Engineer: The binder covers several strands and neighboring loops on a MoaF-like domain-containing protein from Stenotrophomonas.

The target is: MSTLLGLTAAAALASPTPQTHPDHPYPGIGRVVEVDFGENAYELRFEEDGRTMTYVGIRGPEQGETETVEYTAIATAPDHYLLYWIEPVHRATVAQVQDWFEDRVYTNITSEGLEFTNLSGTLRDKGPL

The starting 76-residue minibinder is: SPAEEAVPKRSPEEVAEGIAKYAAKIEEVEAKIAEVLQSGNLDEAKLAALQKELRENEFMGRFHKKVQRKKKEAAQ

This is the structural model for those sequences.
Amino acid sequence: MSTLLGLTAAAALASPTPQTHPDHPYPGIGRVVEVDFGENAYELRFEEDGRTMTYVGIRGPEQGETETVEYTAIATAPDHYLLYWIEPVHRATVAQVQDWFEDRVYTNITSEGLEFTNLSGTLRDKGPL
Amino acid sequence: SPAEEAVPKRSPEEVAEGIAKYAAKIEEVEAKIAEVLQSGNLDEAKLAALQKELRENEFMGRFHKKVQRKKKEAAQ
């Protein structure tokens, strides 16, 4: 048995997973990112801490709905990011792929009762907070 | 600051209007699909586009109904 397995297990227990990747920081940090799915749309307001985001529904059935969450963003390729978070108040989880090269966004929302809301659309950097 | 005003939430009446809106859109698209299927020369591209439009409207209808249920639960 190699020592690699023992070291890997200990390292996993000793350190939390980073909220963003240090070599490819999420470009939305400190900015307002609009995600527009056509009949519904949201603003994602990313705090400078790289950990906290507040969304606000700006169009559609969730217009005016808002929650402040802790998110993770992982660079999956140049200009491509997987984001995910839990919404304890709205009782949902979100996984979202953001393509900053083509300005596309793909969102999976899992609601209480395991109901999916799947959306695709465009993203737009609206500037700093 | 420009973000000081909250975005207004949908009222229960506005959500109900959304449910009715998408129910009407579904009926319209279903009628167009029926017309395409009844033609003697099936336009497969038009049918595919209408089927996509139908799924999108059905999805938005369900989304509004989900929001309606949540609002009713919060009021109880």
């Amino acid at each position: 048995m190699s020592t690699l397995l023992g070291l890997t297990a200990a390292a996993a227990l000793a350190s939390p997973t980073p909220q963003t990747h240090p070599d490819h920081p999420y470009p939305g940090i400190g900015r307002v990112v609009e995600v527009d799915f056509g009949e519904n749309a949201y603003e994602l307001r990313f705090e400078e801490d790289g950990r906290t985001m507040t969304y606000v529904g700006i169009r559609g059935p969730e217009q005016g709905e808002t929650e402040t969450v802790e998110y993770t963003a992982i660079a999956t390729a140049p200009d491509h990011y997987l984001l995910y978070w839990i919404e304890p108040v709205h009782r949902a989880t979100v996984a979202q792929v953001q393509d900053w090269f083509e300005d596309r966004v793909y969102t999976n929302i899992t609601s209480e009762g395991l109901e999916f809301t799947n959306l695709s659309g465009t993203l737009r950097d609206k500037g700093p907070l | 600051s420009p973000a000081e005003e909250a975005v207004p939430k949908r009222s229960p009446e506005e959500v109900a209007e959304g449910i009715a809106k998408y129910a009407a859109k579904i009926e319209e698209v279903e009628a167009k699909i029926a017309e395409v299927l009844q033609s003697g020369n099936l336009d497969e591209a038009k049918l595919a586009a209408l089927q996509k439009e139908l799924r999108e409207n059905e999805f938005m209808g369900r989304f509004h109904k989900k929001v309606q249920r949540k609002k009713k639960e919060a009021a109880q």

How do they meet?

Analyst: The binder's N-terminal loop lies along target Val56 to Glu65, helix 1 reaches target Glu39, and helix 2 spans target Pro61 and the strand bearing Thr117. These binders exist only in computation, so every structure and outcome is predicted, not measured. Each mutant builds on the reference, the best design so far, and is compared with it.

Engineer: What happens with P8Q, K9N, R10E and Y22N?

Analyst: Binder Pro8 and Arg10 hydrogen-bond to target Gln63, Lys9 rests on target Gly64 and Glu65, and Tyr22 hydrogen-bonds to target Glu39. The mutant ranks far worse, with no reliable pose. Added negative charge may suit this acidic patch poorly.

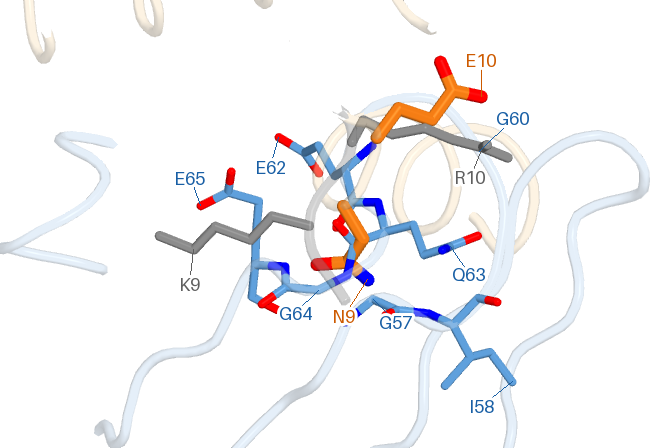
K9N and R10E near target Gln63 and Glu65, with old side chains gray, new ones orange and target residues blue. Dashes in these pictures mark polar contacts in a single prediction; some don't hold up in repeat predictions, and the text doesn't count them.

Engineer: And V7N, Y22F, F63H and H64L?

Analyst: Binder Val7 nestles against target Val56 and Ile58, Tyr22 bonds to target Glu39, and Phe63 and His64 cover target Pro61. Predicted affinity decreases sharply, and placement is uncertain. Polar replacements may spoil nonpolar packing, while phenylalanine lacks tyrosine's bonding hydroxyl.

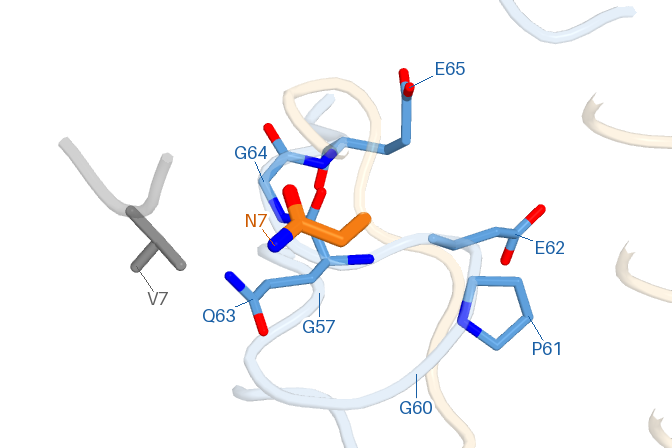
V7N beside target Gly57, Gln63 and Gly64.

Engineer: What about K9R, F59L, R62E and K66R?

Analyst: Binder Lys9 meets target Gly64, Phe59 lies on target Thr117 and Leu119, Lys66 hydrogen-bonds to target Ser111 and Thr117, and Arg62 has no steady partner. This mutant ranks worse. Without a dependable pose, the cause stays open.

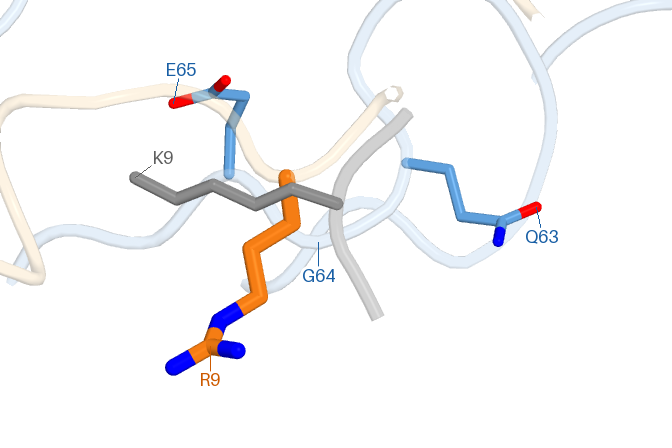
K9R with target Gln63, Gly64 and Glu65.

Engineer: How do R10Q, R62G, F63Y and R69D fare?

Analyst: Besides the unengaged Arg62, these alter the binder's contacts with target Gln63 and Pro61, and Arg69's salt bridge to target Glu115. They are predicted to destabilize the complex greatly, leaving no clear pose. Aspartate cannot keep that bridge, and glycine may loosen helix 2.

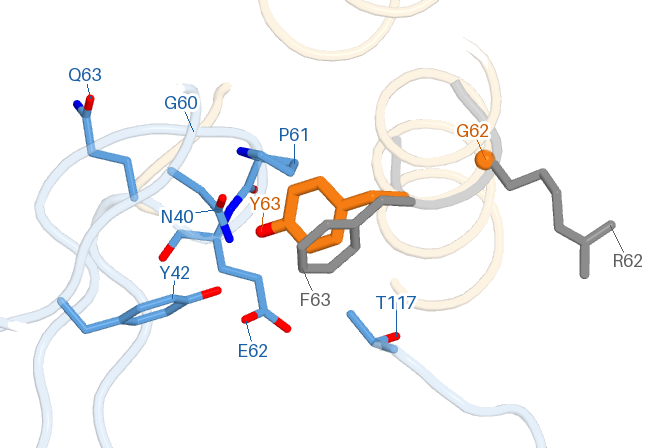
F63Y and R62G near target Pro61, Glu62 and Thr117.

Engineer: Suppose we take K9R, R10D, F59S and R69A?

Analyst: The original binder residues touch target Gly64, Gln63, Leu119 and Glu115, respectively. The result ranks far worse and cannot be placed reliably. Losing both aromatic packing and a salt bridge plausibly contributes.

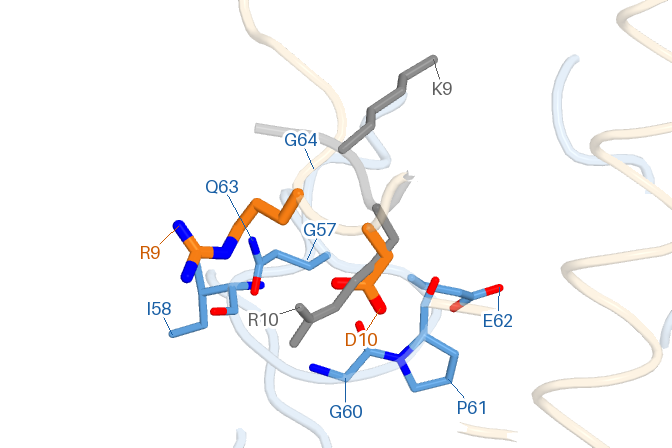
K9R and R10D alongside target Glu62, Gln63 and Gly64.

Engineer: What of K21H, F59Y, F63H and H64V?

Analyst: Binder Lys21, in helix 1, grazes target Glu39, while the other three cover target Pro61, Thr117 and Leu119. Predicted affinity decreases steeply, with no trustworthy contacts. More polar rings may fit that patch less well.

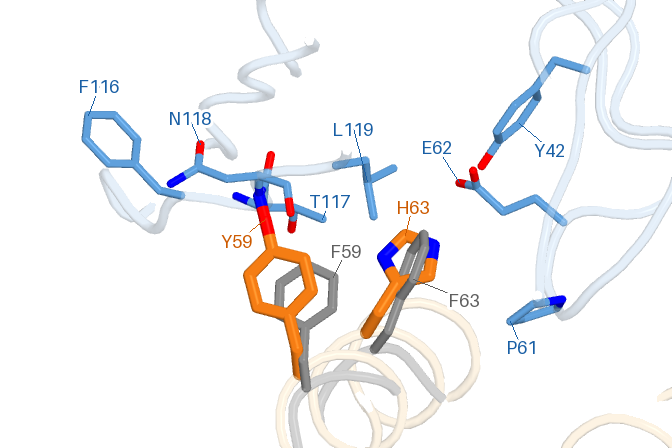
F63H and F59Y with target Pro61, Thr117 and Leu119.

Engineer: And P8H, K21R, F63N and H64V?

Analyst: Binder Pro8's backbone bonds to target Gln63, Lys21 skims target Glu39, and Phe63 and His64 meet target Pro61. The mutant ranks far worse, its pose unresolved. Removing both rings from the target's proline may be costly.

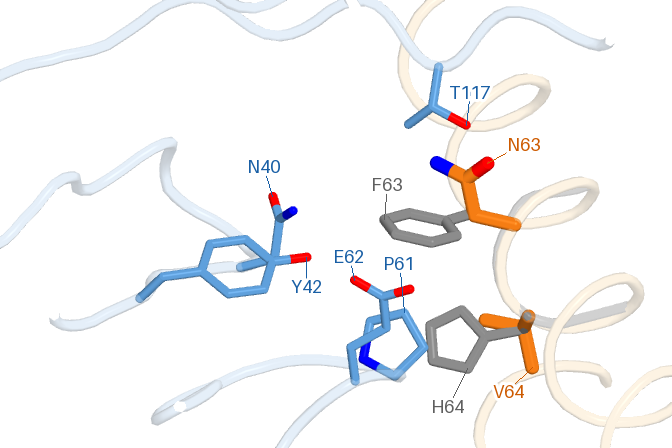
F63N and H64V around target Pro61 and Glu62.

Engineer: What comes of K9N, R10P, F63W and R69K?

Analyst: In the reference, these positions contact target Gly64, Gln63, Pro61 and Glu115, respectively. The ranking is essentially unchanged, so the reference stays. The pose differs, however: binder Asn9, Pro10 and Trp63 lack steady contacts, while Lys69 leans on target Phe101 and forms a salt bridge with target Glu102. Similar rankings can conceal different interfaces.

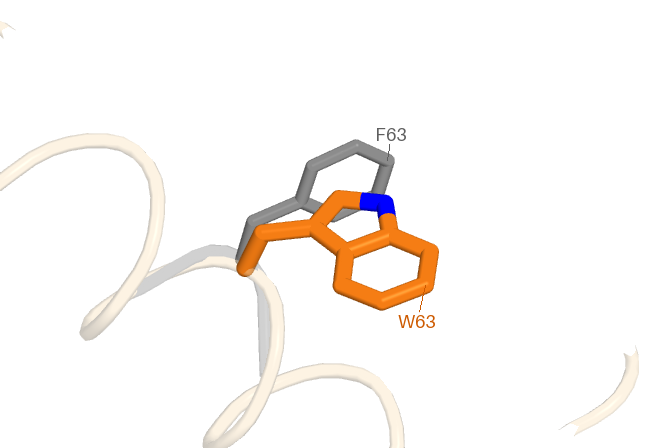
F63W, with no target residue close enough to draw.

Engineer: How about N57Y, F59I, H64F and K66N?

Analyst: All lie in helix 2. Binder Asn57 has no steady partner, Phe59 covers target Thr117 and Leu119, His64 meets target Pro61, and Lys66 bonds to target Ser111 and Thr117. Predicted affinity increases, making this the reference. Binder Ile59 and Phe64 keep the packing, Tyr57 and Asn66 hold no lasting contact, Arg62 gains a hydrogen bond to target Thr117, and Phe63 reaches target Leu119. Better nonpolar fit may explain it, though no edit is isolated.

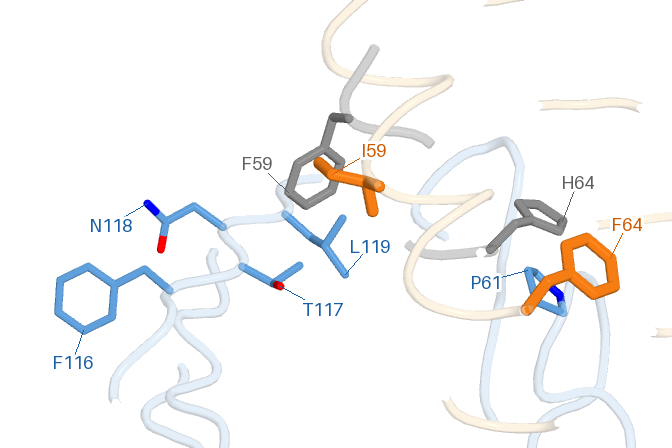
F59I and H64F with target Pro61, Thr117 and Leu119.

Engineer: From there, what do A3V, R10Y, Q38E and N66K do?

Analyst: Binder Ala3 brushes target Arg45, Arg10 now bonds to target Gly60's backbone, and Gln38 and Asn66 are unengaged. The mutant ranks far worse, without a credible pose. Losing the arginine's bond is one possible cause.

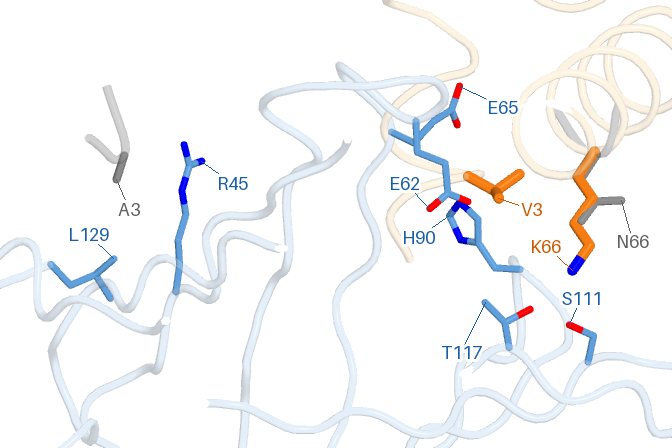
N66K and A3V with target Arg45, Ser111 and Thr117.

Engineer: And S1T, R62K, F63Y and V67M?

Analyst: Binder Ser1 is free, Arg62 pairs with target Glu115 and Thr117, Phe63 sits among target Pro61, Ile109 and Leu119, and Val67 touches target Glu62. The set is predicted to destabilize the complex severely. No pose is dependable, but helix 2 may fit too closely for even these modest substitutions.

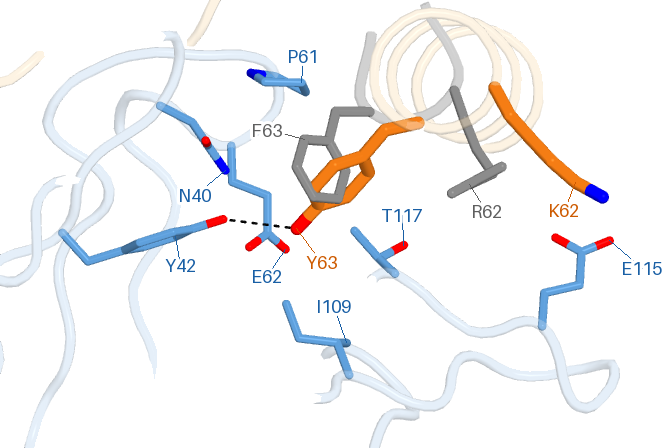
F63Y and R62K near target Pro61, Ile109 and Glu115.

Engineer: What about S1W with V67H?

Analyst: Of binder Ser1 and Val67, only the valine has a steady contact, with target Glu62. Predicted affinity decreases greatly, and the pose is uncertain. That points tentatively to V67H, which puts a larger, polar ring at the interface.

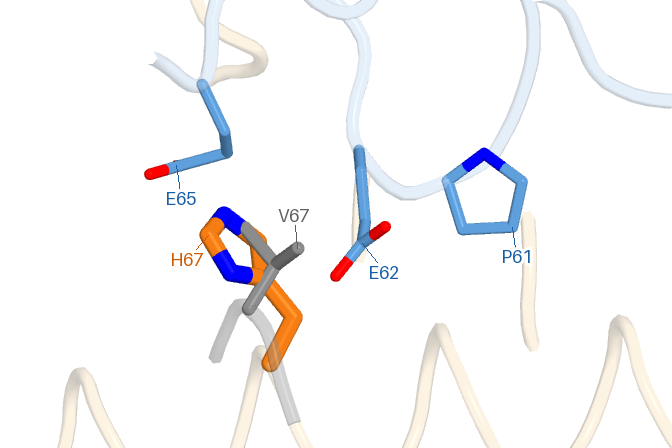
V67H beside target Pro61, Glu62 and Glu65.

Engineer: How do A3V, M60L, F63M and F64H compare?

Analyst: Binder Ala3 just reaches target Arg45, Met60 lies across target Glu39, Asn40 and Pro61, and both phenylalanines touch that proline. This mutant ranks better and becomes the reference. Binder Leu60 and His64 keep their positions' partners, Met63 holds only target Pro61 and Glu62, and Val3 is free. Binder Arg10, Tyr22 and Val67 gain packing on target Gln63, Glu39 and Pro61, respectively, while Ile59 loses its own. These mixed shifts leave the gain unexplained.

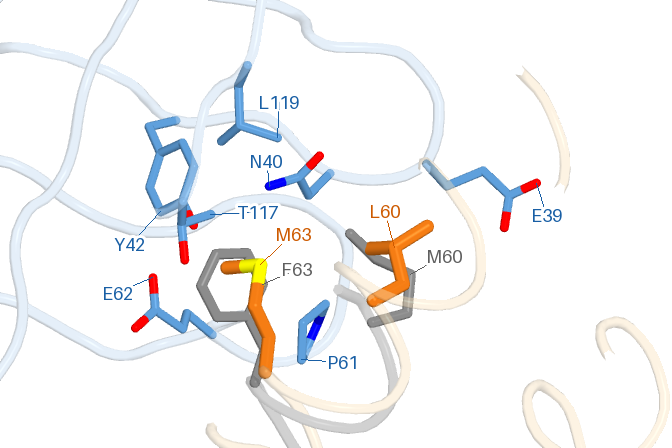
F63M and M60L with target Glu39, Asn40 and Pro61.

Engineer: What follows from V7E, M63F, N66T and K71R?

Analyst: Binder Val7 sits on target Val56 and Ile58, Met63 meets target Pro61, Asn66 grazes target Glu115, and Lys71 is unpaired. The mutant ranks far worse, with no settled pose. Since earlier references accommodate Phe63, a charge against the nonpolar strand residues seems the likelier cause.

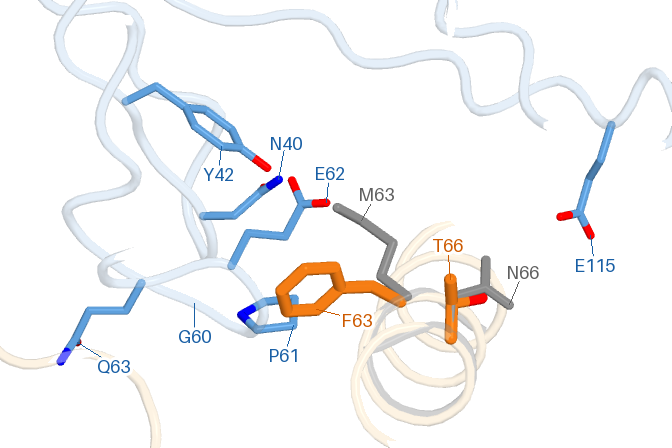
M63F and N66T near target Pro61, Glu62 and Glu115.

Engineer: And K9V with K70M?

Analyst: Binder Lys9 touches target Gly64, and Lys70 hydrogen-bonds to target His90's backbone. Predicted affinity decreases. Both replacements pack against the same partners, but the His90 bond disappears, as does binder Tyr22's bond to target Glu39. These losses may outweigh a new salt bridge between binder Lys71 and target Glu65.

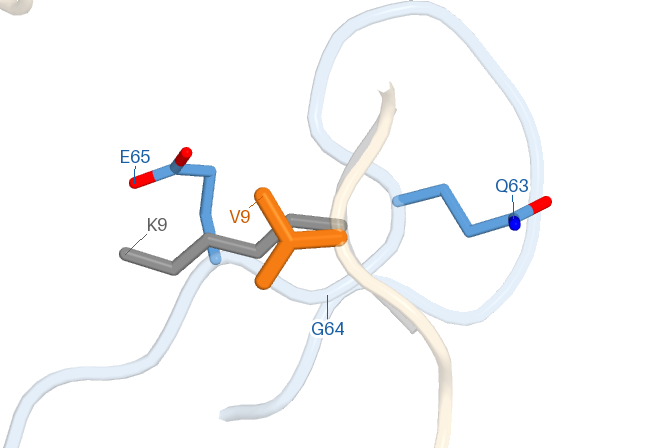
K9V beside target Gln63, Gly64 and Glu65.

Engineer: What do L60M and H64F give?

Analyst: Binder Leu60 contacts target Glu39, Asn40 and Pro61, and His64 shares that proline. The pair is predicted to stabilize the complex and is carried forward. The partners stay the same, so the reason is uncertain; flexible methionine and a nonpolar ring may fit them more snugly.

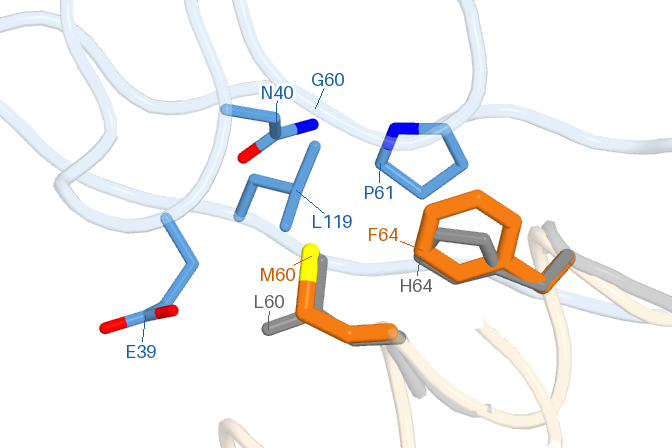
L60M and H64F with target Glu39, Asn40 and Pro61.

Engineer: Which design is best overall?

Analyst: That last mutant, which ranks far better than the start and has a confidently predicted interface. It carries A3V, N57Y, F59I, F63M, H64F and K66N.

Its sequence is: SPVEEAVPKRSPEEVAEGIAKYAAKIEEVEAKIAEVLQSGNLDEAKLAALQKELREYEIMGRMFKNVQRKKKEAAQ

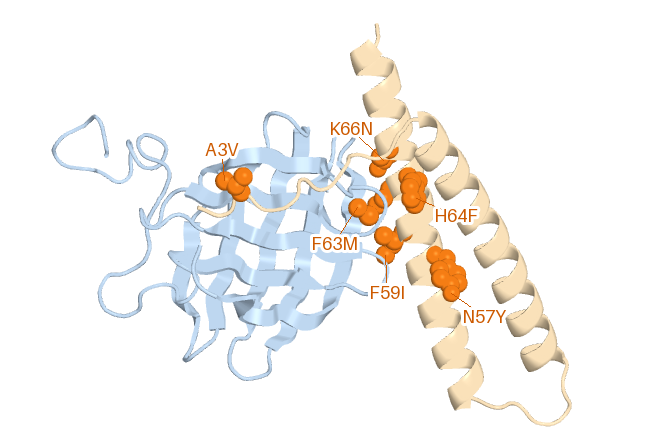
The final complex, with the target pale blue, the binder pale orange and side chains differing from the start as orange spheres.

Engineer: So what does this target want from a binder?

Analyst: The predictions favor nonpolar side chains around target Pro61, supplied by binder Met60, Met63, Phe64 and Val67, with Ile59 on target Leu119. In the binder's loop, they favor a small hydrophobic Val7 against target Val56 and Ile58, Pro8 bonding through its backbone to target Gln63, Lys9 along target Gly64, and Arg10 bonding to target Gly60's backbone.

Polar partners surround that packing. Binder Tyr22, Asn66 and Lys70 hydrogen-bond to target Glu39, Glu115 and His90, respectively, while binder Glu4, Arg62 and Glu73 form salt bridges with target Arg45, Glu115 and Arg91.

The predictions disfavor polar or charged residues at binder position 7, acids at 10, histidine, asparagine or tyrosine at 63, larger residues at 67, and losing Lys70. Each of those edits comes bundled with others, so these cautions remain inferences.